Target, Ribonuclease P protein component 1 from the DPANN group (possibly one domain of it): MKHKLSDVLKHEFVGREIEIISCTNPSLVGKKGVVVDETKNTFTIDEKGTFKKVLKSHIIFRTKFQGKVLEIDGKELVFRPEDRIKRR
Starting binder, a minibinder of 89 residues: SPDIEDVLYELFMAVEANDGRAQDYMKYIRDNIDGLTERELLLAFLVLDMLVNRLKRRPKKDEKLIKALEELAEKIFDRIEEVRRKKRQ

Computed backbone of the complex, before any changes:
Amino acid sequence: MKHKLSDVLKHEFVGREIEIISCTNPSLVGKKGVVVDETKNTFTIDEKGTFKKVLKSHIIFRTKFQGKVLEIDGKELVFRPEDRIKRR
Amino acid sequence: SPDIEDVLYELFMAVEANDGRAQDYMKYIRDNIDGLTERELLLAFLVLDMLVNRLKRRPKKDEKLIKALEELAEKIFDRIEEVRRKKRQ
Repeated sequence: MKHKLSDVLKHEFVGREIEIISCTNPSLVGKKGVVVDETKNTFTIDEKGTFKKVLKSHIIFRTKFQGKVLEIDGKELVFRPEDRIKRR
Repeated sequence: SPDIEDVLYELFMAVEANDGRAQDYMKYIRDNIDGLTERELLLAFLVLDMLVNRLKRRPKKDEKLIKALEELAEKIFDRIEEVRRKKRQ
């Protein structure tokens, strides 16, 4: 059974402001909001008082870590379900 | 070769337990930066950033470990930018 790094990282973005650079929903492109909740596959962002839930795999977003800007393709944050093949 | 996700998980567990083996996992990551994919670099950076923040919130701060993790995170960040720059050319 493989340990799930996704469980370790599932709250990494809560409290960070993100800017959506690309999204499958075009109305969200350019929106900024603070992440108020995060699951394995989703963010919930507070965009000007409106909560919006998005799939990580549907966005490319930008955020800051200690003053450095990092652009992230949200597909990279989605972990495949671990299966029995990776048990050793 | 060890799966980097497994190494990152073990690093997390070692830091949380104040286990000195954290230094061995950090050395492994440092020695293998050039071979990591963009996704692996991103995951490493996120784990390192998370650990730095968690250590800074402890009542008694291990400043030496914090500094070491920050330095490794910086190297990882620089490598991410390098990899991305090469892909855009």

Ribonuclease P is the enzyme that trims the leader from precursor transfer RNAs. The site on its protein component combined a helical face (Lys4, Leu5, Val8, Leu9, Glu12, Phe13), strand residues (Arg16, Phe65 and Lys68 to Ile72) and a further stretch from Glu76 to Phe79. It was largely greasy, with charged residues at its margins. The binder covered it with helices 1, 3 and 4.

Every structure and every verdict on binding given here was computed; none was measured. Each trial was compared with the running best, which was at first the starting design.

### Trial 1: positions 5 and 50

The substitutions were glutamate 5 to leucine (helix 1) and methionine 50 to glutamine (helix 3). Glu5 had rested against target Leu5, and Met50 against target Val8 and Leu9. Binding was predicted to improve with the pair, which became the running best. The new Leu5 kept its contact with target Leu5, while Gln50 touched Val8 and hydrogen-bonded to its backbone. A nonpolar side chain probably suited target Leu5 better than a charged one, though the two effects were not separated.

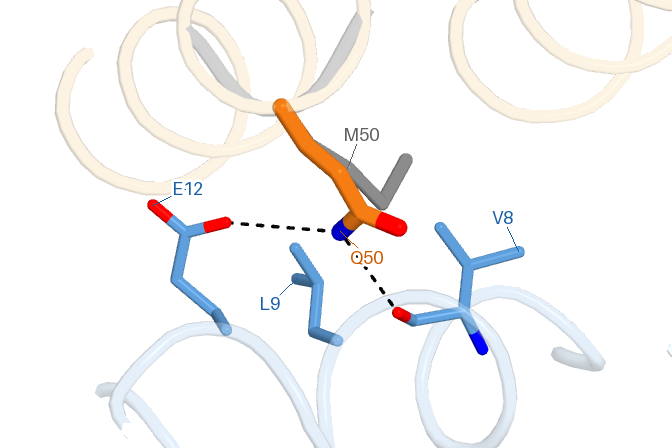
Methionine 50 to glutamine near target Val8, Leu9 and Glu12, with the old side chain in gray, the new one in orange and the target's residues in blue. Dashes in these pictures mark polar contacts in a single prediction; the text counts only contacts that most of the models share.

### Trial 2: positions 12 and 39

Phenylalanine 12 to leucine (helix 1) was paired with arginine 39 to leucine (helix 3). Phe12 had packed against target Val8. Arg39 had formed a salt bridge with target Glu76 and hydrogen bonds to the backbone of Glu76 and Val78. The double variant, modelled in complex with the target, was seemingly a far weaker binder, and it was dropped. Leu12 still met Val8, but Leu39 made only marginal contact with Glu76. Loss of the positive charge facing Glu76 was the likeliest cause.

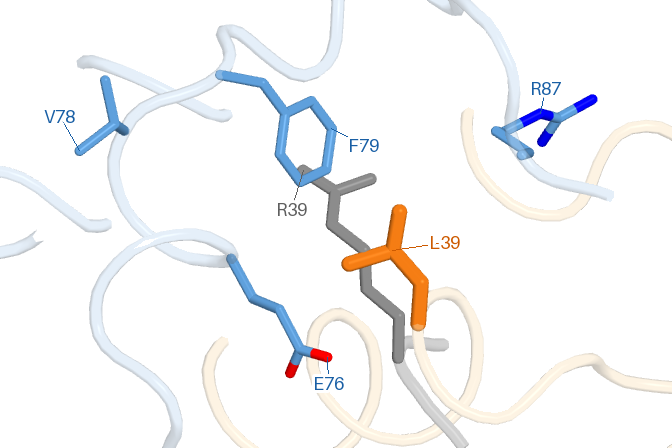
Arginine 39 to leucine, shown with target Glu76, Val78, Phe79 and Arg87.

### Trial 3: positions 12 and 39

Here phenylalanine 12 became glutamine and arginine 39 became methionine, replacing the same Val8 packing and the same polar contacts to Glu76 and Val78. Together the substitutions appeared to impair binding to the target severely, and the running best stood. Gln12 gained a hydrogen bond to the backbone of Val8, and Met39 still lay against Glu76. Methionine, however, could supply neither the charge nor the hydrogen bonds of arginine, which probably mattered more.

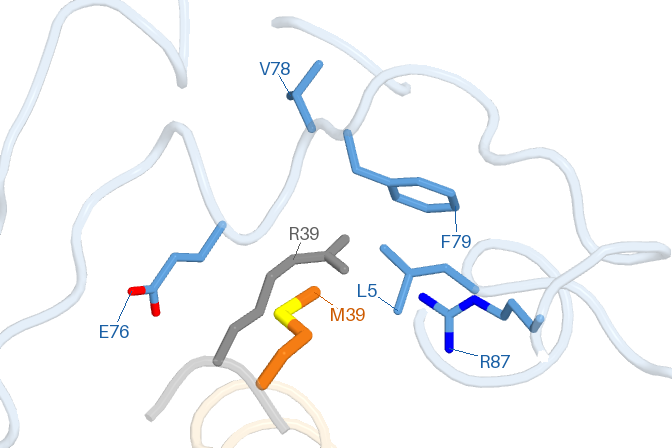
Arginine 39 to methionine, shown with target Leu5, Glu76, Val78, Phe79 and Arg87.

### Trial 4: positions 45 and 80

Phenylalanine 45 to histidine (helix 3) was combined with isoleucine 80 to valine (helix 4). Phe45 had packed on target Phe65 and Leu70; Ile80 had only grazed Leu70. On the target, this was a probable impairment, and the pair was not kept. His45 held on to Phe65 but lost Leu70, and Val80 changed little. Histidine is more polar than phenylalanine, so it was probably a poorer match for this greasy patch.

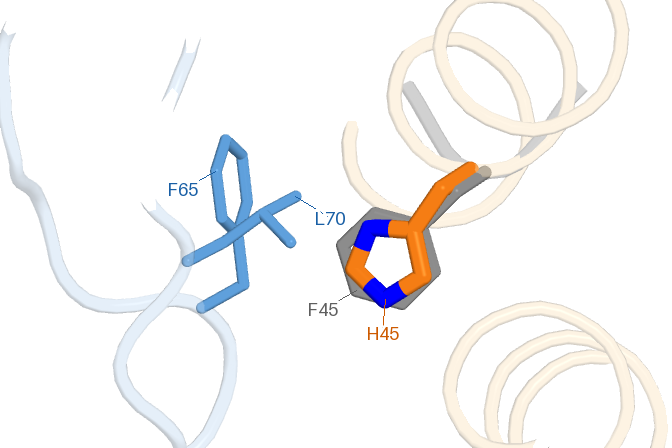
Phenylalanine 45 to histidine, shown with target Phe65 and Leu70.

### Trial 5: positions 53 and 84

Asparagine 53 to glutamine (helix 3) came with arginine 84 to lysine (helix 4). Asn53 had skimmed target Arg16, and Arg84 had hydrogen-bonded to the backbone of Glu71. The variant's affinity for the target was estimated to be close to that of the running best, which was retained. Gln53 made no steady contact, while Lys84 preserved the hydrogen bond to Glu71. Lysine, also positively charged, was probably an adequate stand-in for arginine here.

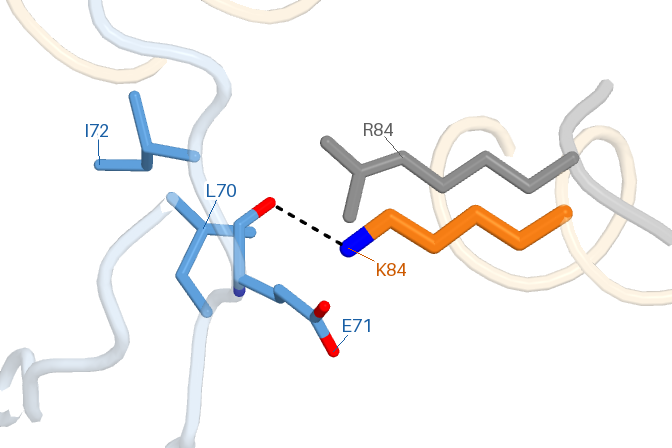
Arginine 84 to lysine, shown with target Leu70, Glu71 and Ile72.

### Trial 6: positions 5 and 39

Leucine 5 to lysine was tried with arginine 39 to asparagine. Leu5 had packed on target Leu5, and Arg39 had its salt bridge and hydrogen bonds at Glu76 and Val78. Scored against the target, the pair gave a predicted loss in affinity and was set aside. Lys5 stayed against target Leu5 and formed a salt bridge with target Asp83. Asn39 kept hydrogen bonds to Glu76, but not the one to Val78. The missing charge at position 39 probably cost more than the new salt bridge returned.

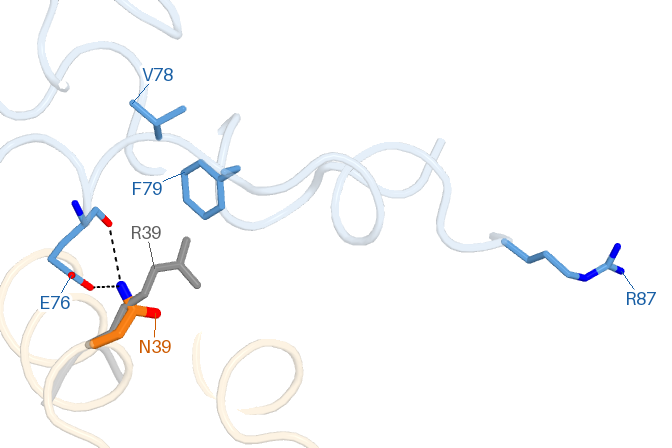
Arginine 39 to asparagine, shown with target Glu76, Val78, Phe79 and Arg87.

### Trial 7: positions 46 and 53

Leucine 46 to alanine and asparagine 53 to glutamate both fell in helix 3. Leu46 had packed on target Glu12, Phe13 and Phe65; Asn53 had only brushed Arg16. Binding was predicted to worsen greatly, and the running best was unchanged. Ala46 reached only Glu12, and Glu53 still did little more than brush Arg16. Alanine was probably too small to fill the space beside the two target phenylalanines.

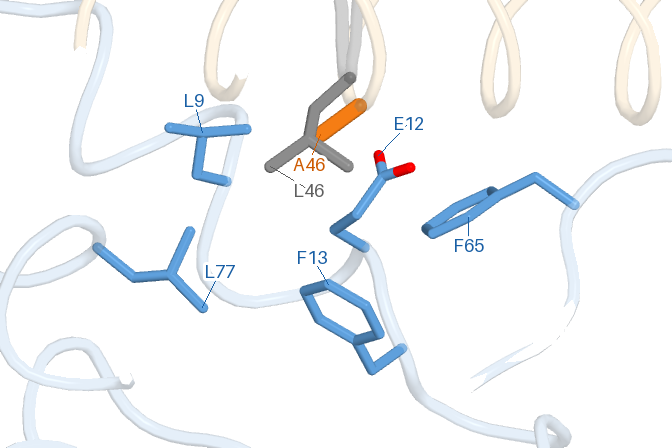
Leucine 46 to alanine, shown with target Leu9, Glu12, Phe13, Phe65 and Leu77.

### Trial 8: positions 39 and 50

Arginine 39 to phenylalanine removed the polar contacts to target Glu76 and Val78, and glutamine 50 to leucine removed the side chain hydrogen-bonded to the backbone of Val8. The double variant, modelled in complex with the target, was seemingly a weaker binder and was rejected. Phe39 packed on Glu76 and Phe79, and Leu50 on Val8. The added greasy contact probably did not repay the polar interactions lost.

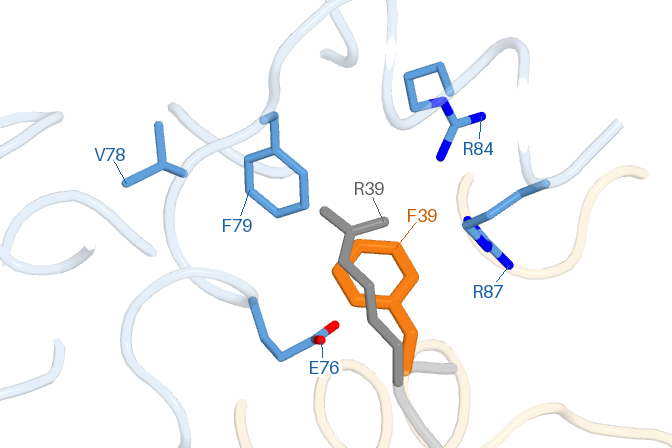
Arginine 39 to phenylalanine, shown with target Glu76, Val78, Phe79, Arg84 and Arg87.

### Trial 9: positions 43 and 46

Leucine 43 to methionine and leucine 46 to tyrosine were both in helix 3. Leu43 had packed on target Phe79, and Leu46 on Glu12, Phe13 and Phe65. The pair appeared to impair binding to the target badly and was discarded. Yet Met43 added contact with target Leu5, and Tyr46 added Ile72 and Leu77. The contact list therefore did not explain the drop; the extra bulk of tyrosine may have been hard to accommodate.

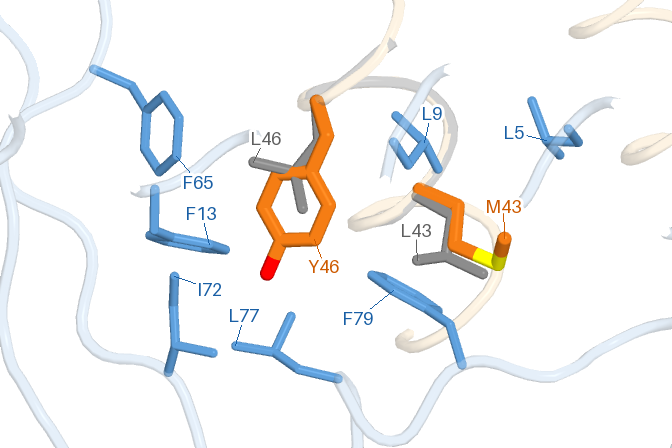
Leucine 43 to methionine and leucine 46 to tyrosine, shown with target Leu5, Leu9, Phe13, Phe65, Ile72, Leu77 and Phe79.

### Trial 10: positions 9 and 39

Tyrosine 9 to arginine (helix 1) joined arginine 39 to methionine. Tyr9 had packed on target Lys4, Leu5 and Val8, while Arg39 had engaged Glu76 and Val78. On the target, this was a probable impairment, and a large one, so the running best remained. Arg9 touched only Leu5, Met39 only Glu76, and the modelled binder shifted its position. Two losses probably combined: an aromatic ring over the target helix and a charge facing Glu76.

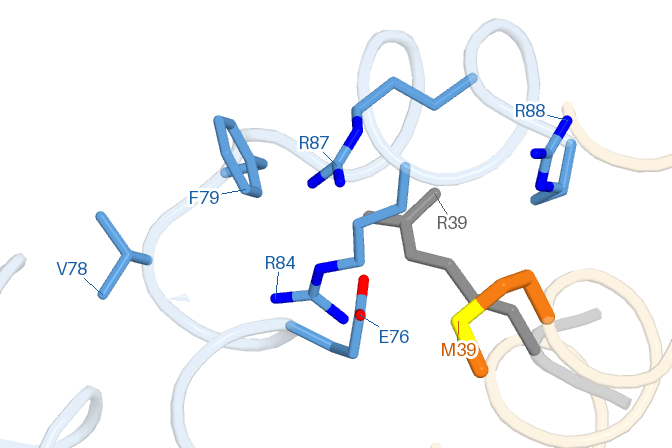
Arginine 39 to methionine, shown with target Glu76, Val78, Phe79, Arg84, Arg87 and Arg88.

### Trial 11: positions 42 and 50

Leucine 42 to tryptophan was paired with glutamine 50 to valine, both in helix 3. Leu42 had packed on target Ile72 and Glu76, and Gln50 had held the backbone of Val8. The variant's affinity for the target was estimated to be far lower than that of the running best, and it was abandoned. The model did not settle on a dependable placement, so no new contacts could be read. Tryptophan's size may have been the problem, but this remained a guess.

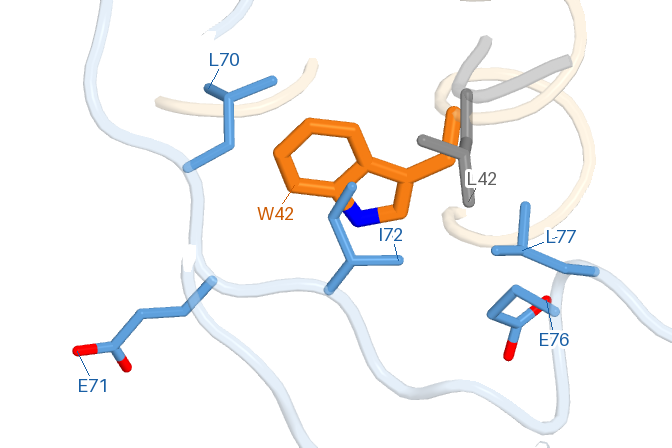
Leucine 42 to tryptophan, shown with target Leu70, Glu71, Ile72, Glu76 and Leu77.

### Trial 12: positions 4 and 81

Isoleucine 4 to proline lay near the start of helix 1, and glutamate 81 to methionine lay in helix 4. Neither old residue had a steady contact with the target. Scored against the target, the pair gave a predicted gain in affinity and became the new running best. Pro4 still touched nothing, and Met81 only grazed target Leu70. That nonpolar meeting may have helped, but the contacts were too slight to explain the gain.

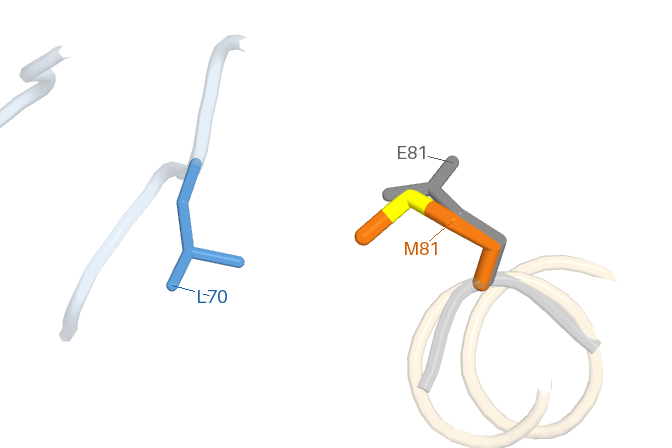
Glutamate 81 to methionine, shown with target Leu70.

### Trial 13: positions 5 and 50

Leucine 5 to glutamate and glutamine 50 to methionine restored the starting residues at both positions. Leu5 had packed on target Leu5, and Gln50 had hydrogen-bonded to the backbone of Val8. Binding was predicted to worsen, and the substitutions were not carried forward. Glu5 remained beside target Leu5, and Met50 packed on Val8 and Leu9 without the hydrogen bond. A charge against leucine was again the probable liability, with the lost hydrogen bond a possible second one.

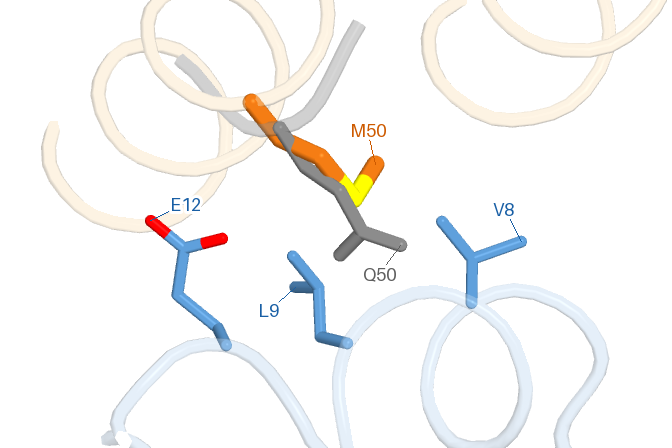
Glutamine 50 to methionine, shown with target Val8, Leu9 and Glu12.

### Trial 14: positions 17 and 69

Alanine 17 to glycine (helix 1) and leucine 69 to methionine (helix 4) replaced residues without steady target contacts. The double variant, modelled in complex with the target, was seemingly no different as a binder, and the running best was kept. Both new residues also stayed clear of the target, which probably accounted for the small effect.

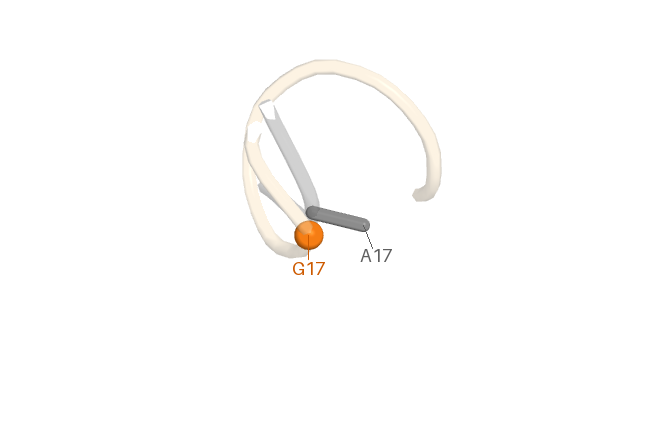
Alanine 17 to glycine, with no target residue close enough to be drawn.

### Trial 15: positions 61 and 74

Lysine 61 to arginine (in a loop) and glutamate 74 to aspartate (helix 4) again replaced residues lacking steady target contacts. Together they appeared to have no effect on predicted binding to the target, and they were not adopted. Arg61 touched nothing, but Asp74 formed a salt bridge with target Lys68. That added contact probably contributed little, perhaps because the site's edge was exposed to water.

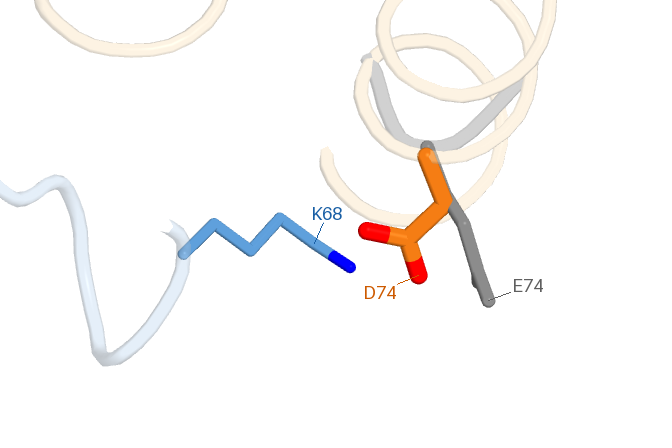
Glutamate 74 to aspartate, shown with target Lys68.

### Trial 16: positions 64 and 74

Lysine 64 to glutamate was tried with glutamate 74 to aspartate, both in helix 4 and both starting without steady target contacts. On the target, this was a probable wash, so the running best stayed. Asp74 again paired with target Lys68, while Glu64 touched nothing. Reversing the charge at position 64 probably mattered little because it lay away from the interface.

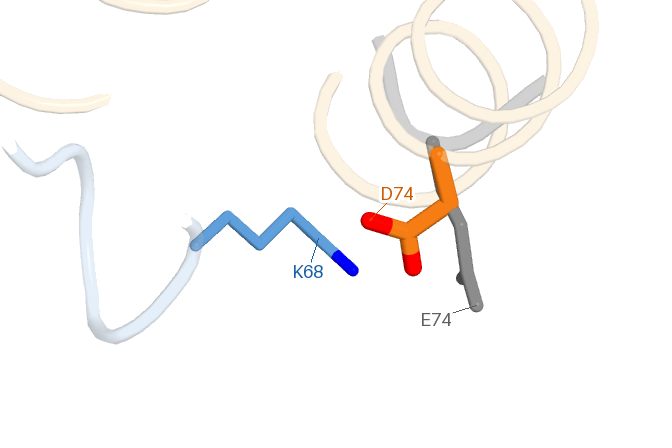
Glutamate 74 to aspartate beside target Lys68, in the variant that also carried lysine 64 to glutamate.

### Trial 17: positions 5 and 47

Leucine 5 to tyrosine was combined with valine 47 to phenylalanine (helix 3). Leu5 had packed on target Leu5, and Val47 on target Leu9. The variant's affinity for the target was estimated to be lower than that of the running best, which was left in place. Tyr5 kept its contact, and Phe47 spread over Leu5, Val8 and Leu9, but binder Tyr9 lost target Leu5. The larger side chains may have crowded this patch.

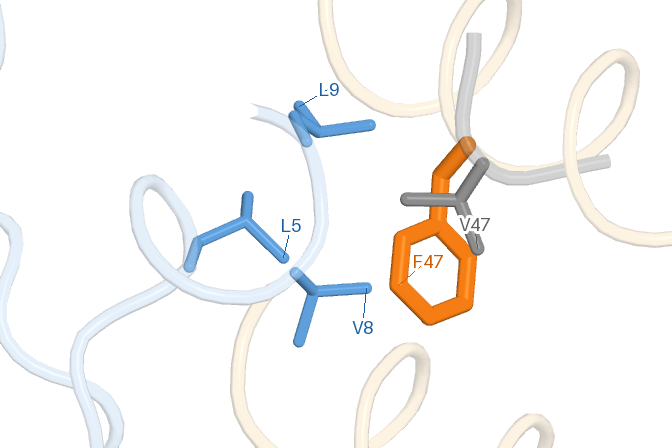
Valine 47 to phenylalanine, shown with target Leu5, Val8 and Leu9.

### Trial 18: positions 10 and 34

Glutamate 10 to asparagine (helix 1) and aspartate 34 to asparagine (helix 2) each removed a negative charge from a residue without steady target contact. Scored against the target, the pair gave no predicted change in affinity, and it was not taken up. Neither asparagine reached the target, so these charges probably had little bearing on the interface.

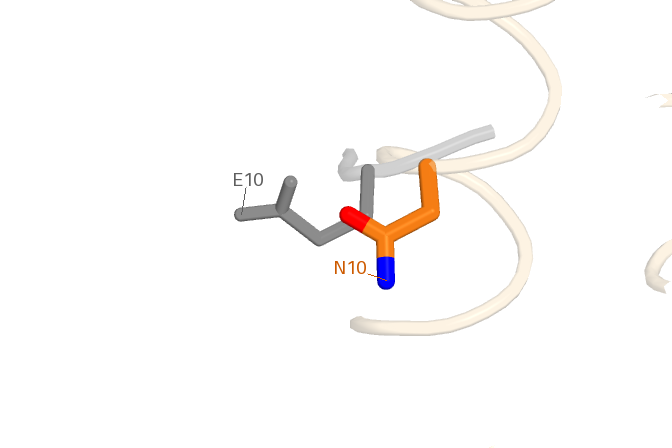
Glutamate 10 to asparagine, with no target residue close enough to be drawn.

### Trial 19: positions 67 and 74

Lysine 67 to glutamine and glutamate 74 to aspartate, both in helix 4, replaced residues with no steady target contact. Binding was predicted to hold at about the same level, and the running best was not replaced. Gln67 stayed clear of the target, and Asp74 formed its salt bridge with target Lys68 once more, again without a visible benefit.

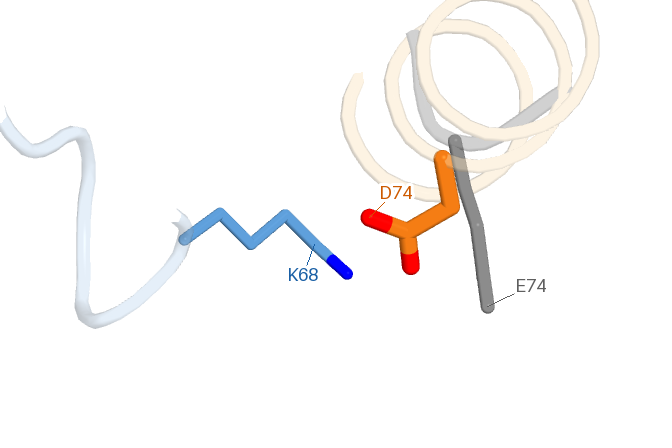
Glutamate 74 to aspartate beside target Lys68, in the variant that also carried lysine 67 to glutamine.

### What this target wants from a binder

The overall best was the design from trial 12, carrying proline 4, leucine 5, glutamine 50 and methionine 81. It was predicted to bind better than the starting design.

Final design: SPDPLDVLYELFMAVEANDGRAQDYMKYIRDNIDGLTERELLLAFLVLDQLVNRLKRRPKKDEKLIKALEELAEKIFDRIMEVRRKKRQ

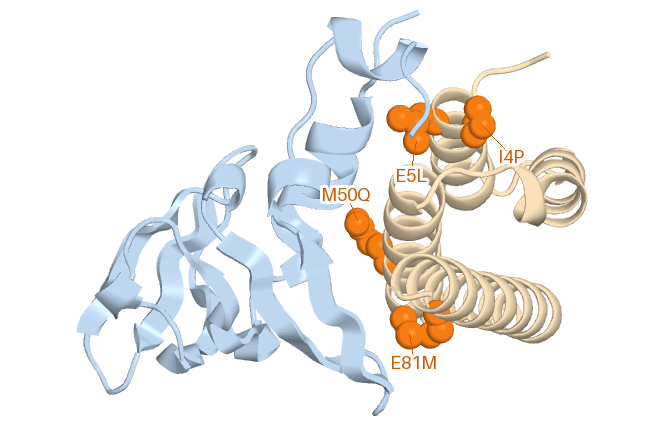
The whole final complex, with the target in pale blue, the binder in pale orange and the side chains that differ from the start as orange spheres.

The predictions favored a greasy core with a few well-placed polar contacts. Against the target's first helix, they favored leucine at binder position 5; glutamate, lysine and tyrosine there all came in weaker pairs. Tyr9 and Phe12 were best left alone, although their replacements were always tested alongside a change at Arg39. Leucine at 46, facing target Phe13 and Phe65, appeared to need its size: alanine and tyrosine both accompanied large predicted losses. Phe45 suited Phe65 and Leu70, and Leu42 and Val47 gave no sign of wanting a larger side chain.

Arginine at 39 was the most consistent polar requirement. Leucine, methionine, asparagine and phenylalanine all lost its positive charge opposite target Glu76, and every pair containing one was predicted to be weaker. Glutamine at 50, which could hydrogen-bond to the backbone of Val8, was favored over leucine, valine and methionine, though never in isolation. At 84, lysine seemed able to replace arginine.

The predictions advised against charge facing target Leu5, loss of charge facing Glu76, and reshaping the packed core. They promised little from an extra salt bridge to Lys68 or from changes at positions away from the target. The gain from proline 4 and methionine 81 remained unexplained and unassigned between them.